# Fitting an antibody to the NLRP9 pyrin domain

This site poses a mixed chemical problem: exposed aromatic rings lie near acidic and basic side chains on a largely helical surface. A binder must cover the rings without stranding the charges away from water or a partner. The target is the pyrin domain of bovine NACHT, LRR and PYD domains-containing protein 9 (NLRP9), and the binder is an antibody Fv.

Target sequence: MAESFFSDFGLLWYLEELKKEEFWKFKELLKQEPLKLKLKPIPWTELKKASRENVSKLLSKHYPGKLAWDVTLNLFLQISRDDLWRKARNEIRQ

Starting Fv: VH: QVQLQQSGPRLVRPSQTLSLTCAISGDSVTNSSVYYSWIRQSPSRGLEWLGRTQYFDLWDNDYAVSVKSRITVNPDTSRNQFTLQLNSVTPEDTALYYCARDVYSISRFTLYFDYWGQGTLVTVSS VL: QSALTQPASVSGSPGQSITISCTGTSSDGKRGNFVSWYQQHPDKAPKVLLYEVSKRPSGVSSRFSGSKSGNTASLTISGLQAEDQADYHCSSLASPKSIVFGGGTKLTVL

Computed backbone of the complex, before any changes:
Amino acid sequence: MAESFFSDFGLLWYLEELKKEEFWKFKELLKQEPLKLKLKPIPWTELKKASRENVSKLLSKHYPGKLAWDVTLNLFLQISRDDLWRKARNEIRQ
Amino acid sequence: QVQLQQSGPRLVRPSQTLSLTCAISGDSVTNSSVYYSWIRQSPSRGLEWLGRTQYFDLWDNDYAVSVKSRITVNPDTSRNQFTLQLNSVTPEDTALYYCARDVYSISRFTLYFDYWGQGTLVTVSS
Amino acid sequence: QSALTQPASVSGSPGQSITISCTGTSSDGKRGNFVSWYQQHPDKAPKVLLYEVSKRPSGVSSRFSGSKSGNTASLTISGLQAEDQADYHCSSLASPKSIVFGGGTKLTVL
């Protein structure tokens, strides 16, 4: 149950907390920030018009298991959503 | 046995800061398995959650959108208590204020308030 | 607090069963599991009756039960007793950072 929540369902729950401009920045950063983790970025053609639900599914598809959350947490920090980073990290570590 | 004991003034003038304190016995304000919340109740709005604090490596605070610009919840580990500060109050902030402990785990789909303070009726009036 | 809707009042006679609804919970199954219910007698703080839709804390009578269908959670009180006369509130986690309550329901025992 905990692991399934933190797959695509949990990602969507947290992405819904982003304001419109924050979500756009989140998608923009997905072009390059995964490279810093030695991960292949999701193609922009898939991201450009993607909804929050689509992005959560894309993250889970391209970054299995813990990796989707590693990417997501890094991006929360990059868009100055330390509050979401901290809350999700604390839930994952429990 | 967890007990939450509230204190603070019952009359506050408009534009001033409402400050209330909740003293905790039988648990710690740094218990990382729970949050400590402030909730208020009025005839027009019913129960309204205001904000909460949790310690897990760092302090994590959540605030209701309706009061986010005016509210601070401050833990005090030395006195094992936490305070509500609500700035720039108006008569619409008149309510019965409660502190409560919330058992919360998003991964286990758990959220409930298991212990409540006794309540403090705060009137905001000239 | 427009996120959760409860009836303003319900009534029943001793021995009957009554149900109180709470509408506006998440319909996607797992999100809707955060529903909790509180009983509040006059001049008293609320007391938790149910959490995670249907789980009872220790010391809460089995006459109180809960269920969920779609975006509506329900509290059922069976074998209604005079001391059940109180206000009842539902609550849910609206987001990882936001908690909401229903408007409350006054139960009258006739």

None of these binders has been made or tested; structures and binding effects alike are predictions. Binder residues carry H: or L: for the heavy or light chain, target residues have no prefix, and numbering is sequential along each chain. Each trial edits the template, the best design so far.

## 1. H:S105N

With H:S105N in place, the target is predicted to be engaged slightly better than by the starting design. In CDR-H3, serine grazes Glu91, whereas asparagine grazes Gln94. Glu91 gains a hydrogen bond from H:Tyr104 but loses those from the backbone of H:Ile106 and H:Ser107, leaving the advantage unexplained. The edit is kept.

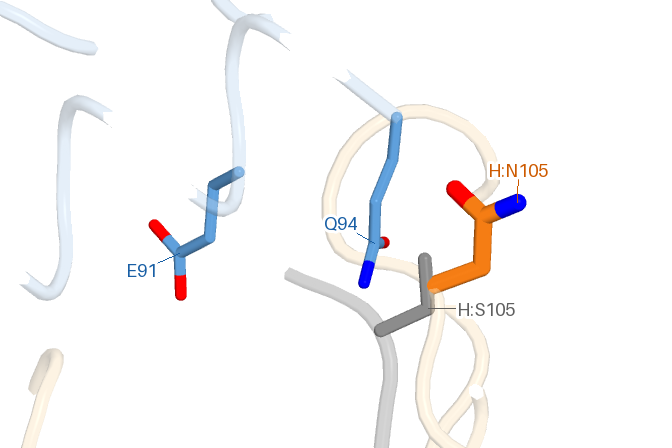
H:S105N beside Glu91 and Gln94, with the old side chain gray, the new one orange and target residues blue. Only one of the repeated predictions is pictured each time, with dashes for its possible hydrogen bonds; a bond that most other predictions lack is treated as absent in the text.

## 2. H:S107V

Introduced into CDR-H3, H:S107V gives a slightly improved predicted affinity. Serine only brushes Phe5 and Phe6. In a shifted pose, valine rests against Trp69, Glu91 and Ile92, and its backbone hydrogen-bonds to Glu91. A nonpolar side chain probably suits this partly greasy patch better than a hydroxyl. The edit joins the template.

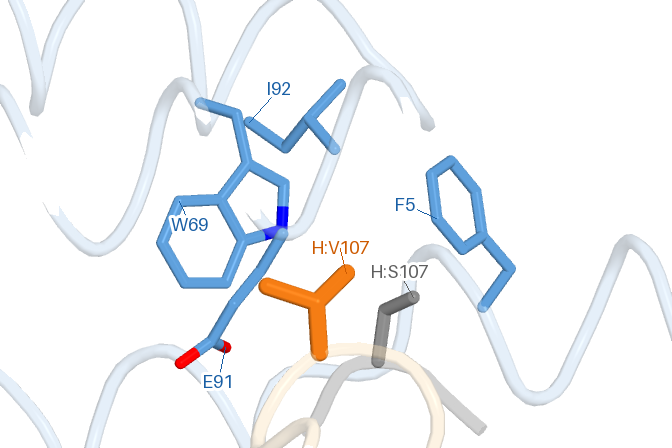
H:S107V with Phe5, Trp69, Glu91 and Ile92, the old binder laid onto the new pose.

## 3. H:Q54N

Here H:Q54N keeps modelled binding steady. This CDR-H2 amide makes only glancing contact with Asn90 at either length, so removing a methylene plausibly costs little. The template retains glutamine.

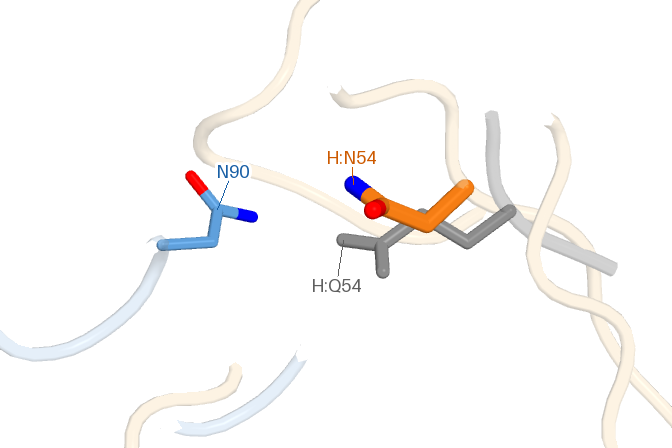
H:Q54N next to Asn90.

## 4. L:A94F

For L:A94F, predicted binding to the target is lower. Alanine in CDR-L3 scarcely reaches Trp13, and phenylalanine does no more. The added bulk may disturb the loop, though the contacts show no clear cause. Alanine stays.

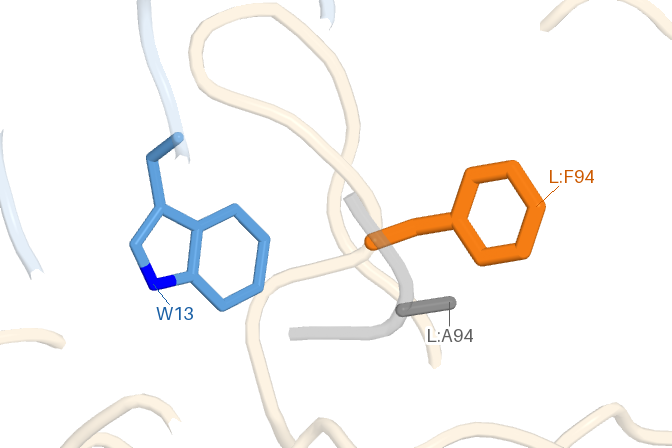
L:A94F next to Trp13.

## 5. H:V107Y

With H:V107Y in place, the modelled target is engaged about as well as by the template. Tyrosine preserves valine's contacts with Trp69, Glu91 and Ile92, including the backbone hydrogen bond. The patch apparently accommodates a phenol ring without rewarding it, and valine remains.

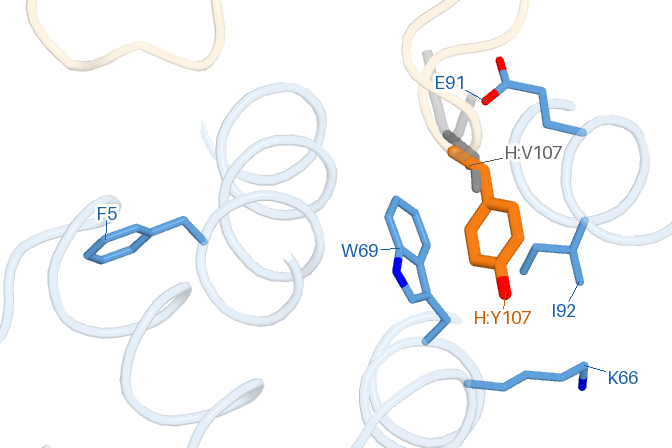
H:V107Y among Phe5, Lys66, Trp69, Glu91 and Ile92.

## 6. L:K97W

Introduced into CDR-L3, L:K97W leaves computed affinity conserved. In this template, lysine lightly touches Glu17, Asp83 and Lys87; tryptophan lies against Tyr14, Glu17, Leu84 and Lys87. The broader packing may be offset by losing a positive charge near two carboxylates. The edit is not carried forward.

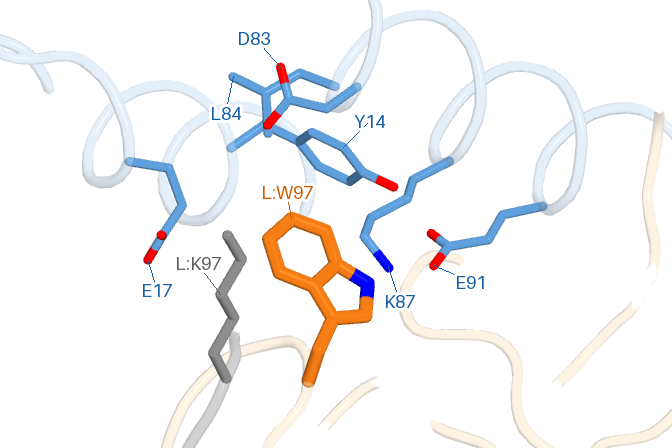
L:K97W among Tyr14, Glu17, Asp83, Leu84 and Lys87.

## 7. H:V107W

Here H:V107W sharply lowers predicted binding. Valine sits against Trp69, Glu91 and Ile92, but the tryptophan variant cannot be placed reliably, so its contacts are unknown. Since tyrosine is tolerated, the likely problem is the size or shape of the fused rings. The template keeps valine.

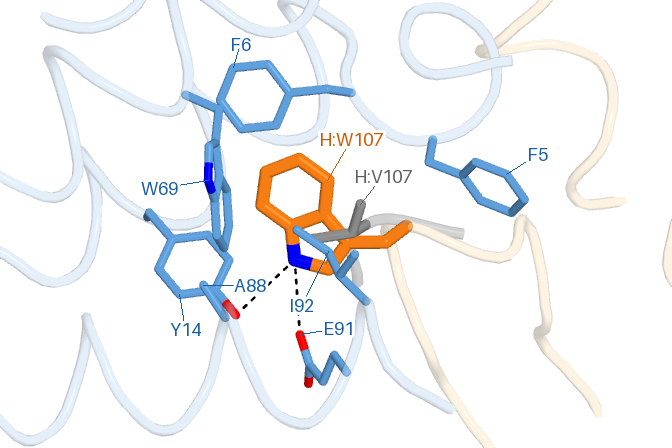
H:V107W with target residues including Trp69, Ala88, Glu91 and Ile92.

## 8. H:F109G + L:L93A

For H:F109G + L:L93A, computed binding is far higher. In CDR-H3, phenylalanine covers Ser4, Ser7 and Phe9, while glycine just skims the last two. In CDR-L3, alanine meets Trp13 as leucine does. The backbone of H:Ile106 and H:Val107 gains hydrogen bonds to Ser7.

Removing bulk may let the loops settle against the target, but this trial cannot divide the credit between the edits. Both enter the template.

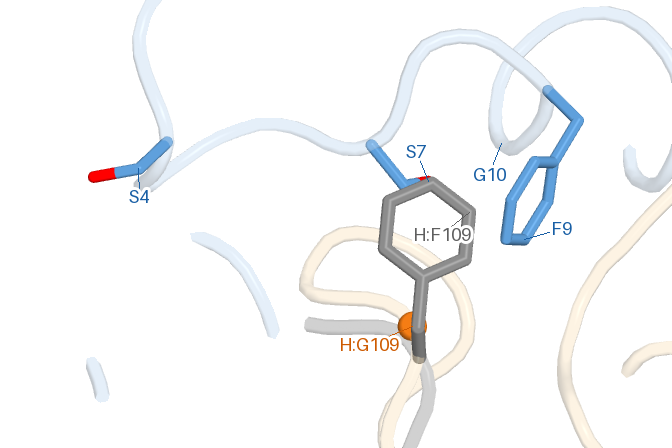
H:F109G beside Ser4, Ser7, Phe9 and Gly10.

## 9. H:D60E

With H:D60E in place, predicted engagement matches the template's. Either CDR-H2 carboxylate forms salt bridges with Arg86 and Lys87, and glutamate adds some packing against Arg86. With the charge pairing preserved, length seems to matter little. Aspartate stays.

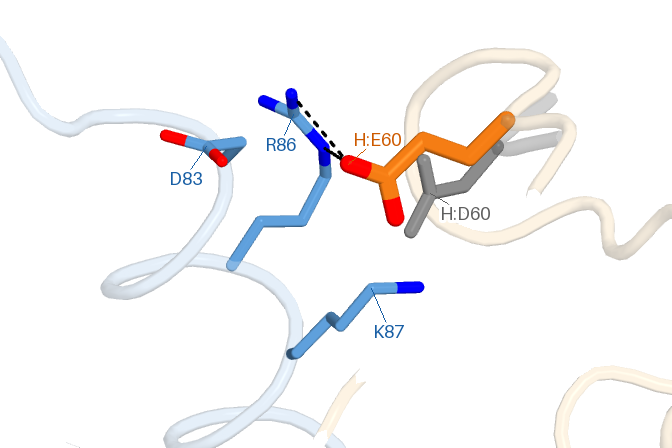
H:D60E near Asp83, Arg86 and Lys87.

## 10. L:K97D

Introduced into the binder, L:K97D severely compromises expected affinity. In the current template, lysine lies against Asp83 and Lys87 and forms a salt bridge with Asp83, despite nearby Arg81. The aspartate variant yields no trustworthy pose. Because neutral tryptophan is tolerated in an earlier template, repulsion from Asp83 is a likelier explanation than loss of the positive charge alone. Lysine is retained.

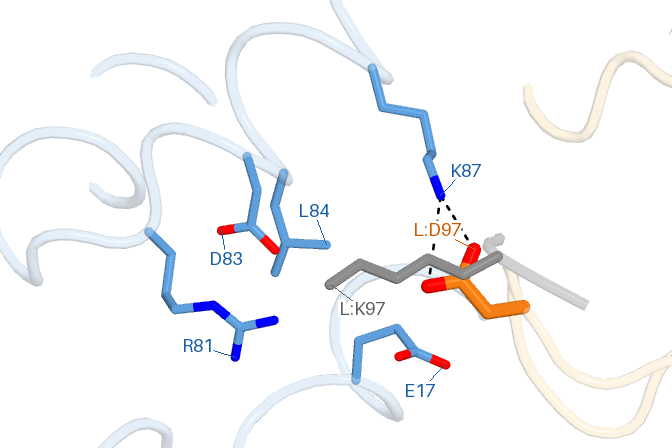
L:K97D with Glu17, Arg81, Asp83, Leu84 and Lys87.

## 11. L:A93L

Here L:A93L lowers modelled binding. Alanine contacts Trp13, whereas the restored leucine meets Phe9 in a shifted pose, and H:Tyr35 loses its hydrogen bond to Lys87. This reversal isolates one edit from trial 8: with H:Gly109 present, alanine contributes, perhaps because leucine crowds the interface. Alanine stays.

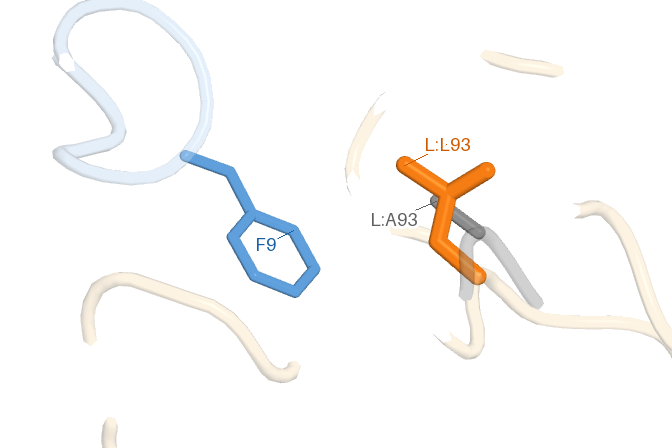
L:A93L beside Phe9, with the old binder superimposed on the new pose.

## 12. L:F34W

For L:F34W, binding is predicted to be lower. Phenylalanine in CDR-L1 rests on Phe9 and Trp13; tryptophan keeps both and also reaches Ser7 and Gly10. Meanwhile H:Ile106 loses contact with Gly10, suggesting that the larger ring competes with CDR-H3 for space. The template is unchanged.

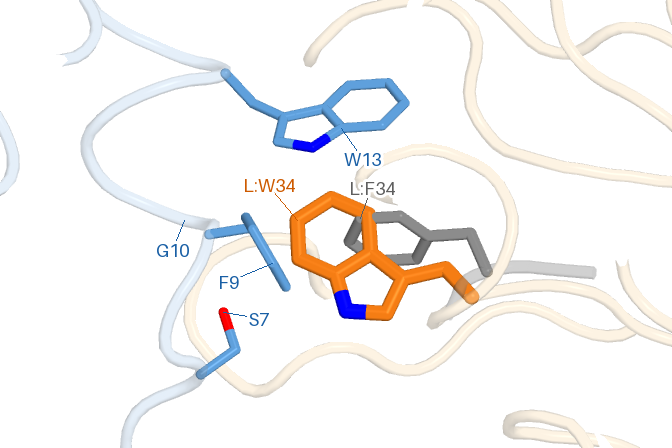
L:F34W among Ser7, Phe9, Gly10 and Trp13.

## 13. L:A93S

With L:A93S in place, the target is expected to be engaged about as well as by the template. Serine touches Trp13 more lightly than alanine does. Taken with leucine's result, this suggests that small size matters more here than hydrophobicity. Alanine remains.

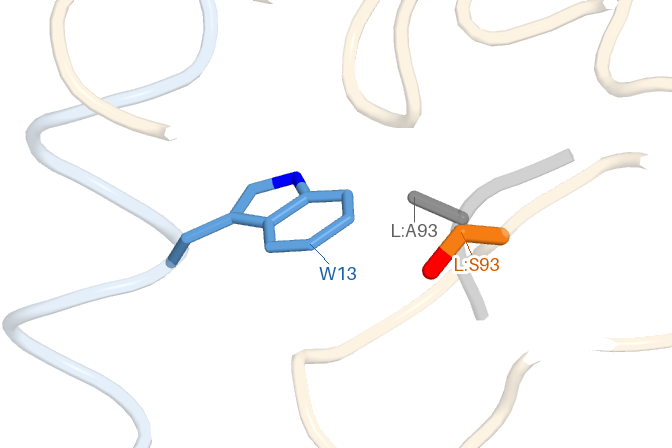
L:A93S beside Trp13, with the old binder overlaid on the new pose.

## 14. L:N33L

Introduced into CDR-L1, L:N33L gives an improved predicted affinity. Asparagine lies against Phe9, yet leucine makes no persistent target contact. L:Ser95 gains a hydrogen bond to Glu17, while the CDR-H3 backbone loses its bonds to Ser7. These contacts do not readily explain the gain; an indirect effect on loop shape is possible. The edit is kept.

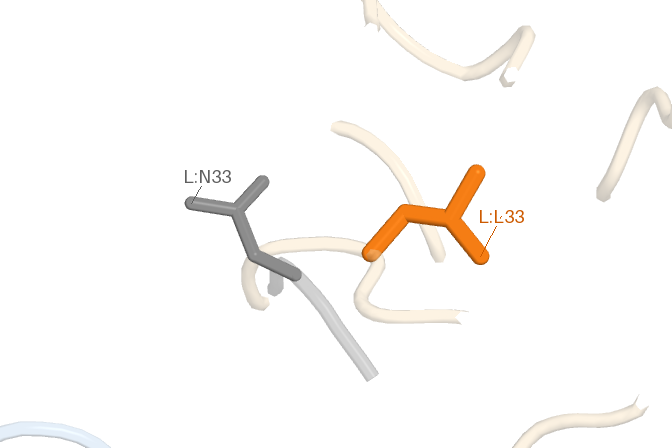
L:N33L with the old binder laid onto the new pose and no target residue close enough to draw.

## What this target wants from a binder

The best design comes from trial 14 and carries H:S105N + H:S107V + H:F109G + L:N33L + L:L93A. It is predicted to bind far better than the start, through a confidently modelled interface.

Final Fv: VH: QVQLQQSGPRLVRPSQTLSLTCAISGDSVTNSSVYYSWIRQSPSRGLEWLGRTQYFDLWDNDYAVSVKSRITVNPDTSRNQFTLQLNSVTPEDTALYYCARDVYNIVRGTLYFDYWGQGTLVTVSS VL: QSALTQPASVSGSPGQSITISCTGTSSDGKRGLFVSWYQQHPDKAPKVLLYEVSKRPSGVSSRFSGSKSGNTASLTISGLQAEDQADYHCSSAASPKSIVFGGGTKLTVL

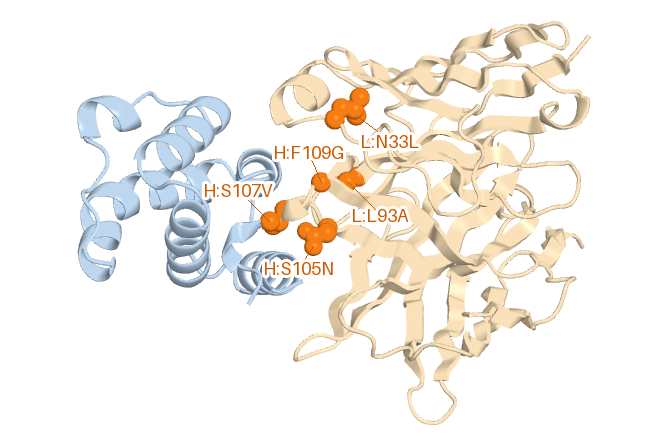
The final complex, with the target pale blue, the binder pale orange and side chains that differ from the start as orange spheres.

Around Phe9 and Trp13, the predictions favor coverage without crowding: L:Phe34, a small alanine or serine at L:93, and H:Gly109, whose own contribution is not isolated. H:Ile106, L:Arg31 and L:Pro96 also cover Trp13, though no trial varies them. Against Trp69 and Ile92, H:107 does best with valine or tyrosine. Leucine at L:33 and, slightly, asparagine at H:105 are favored for less clear reasons.

Among the charges, the models pair CDR-H2 carboxylates with the basic stretch from Arg86 to Arg89, accepting either acid at H:60. Near Asp83, L:97 can be lysine or tryptophan.

The predictions argue most strongly against aspartate at L:97 and tryptophan at H:107. They also disfavor the extra bulk of tryptophan at L:34, leucine at L:93 and phenylalanine at L:94.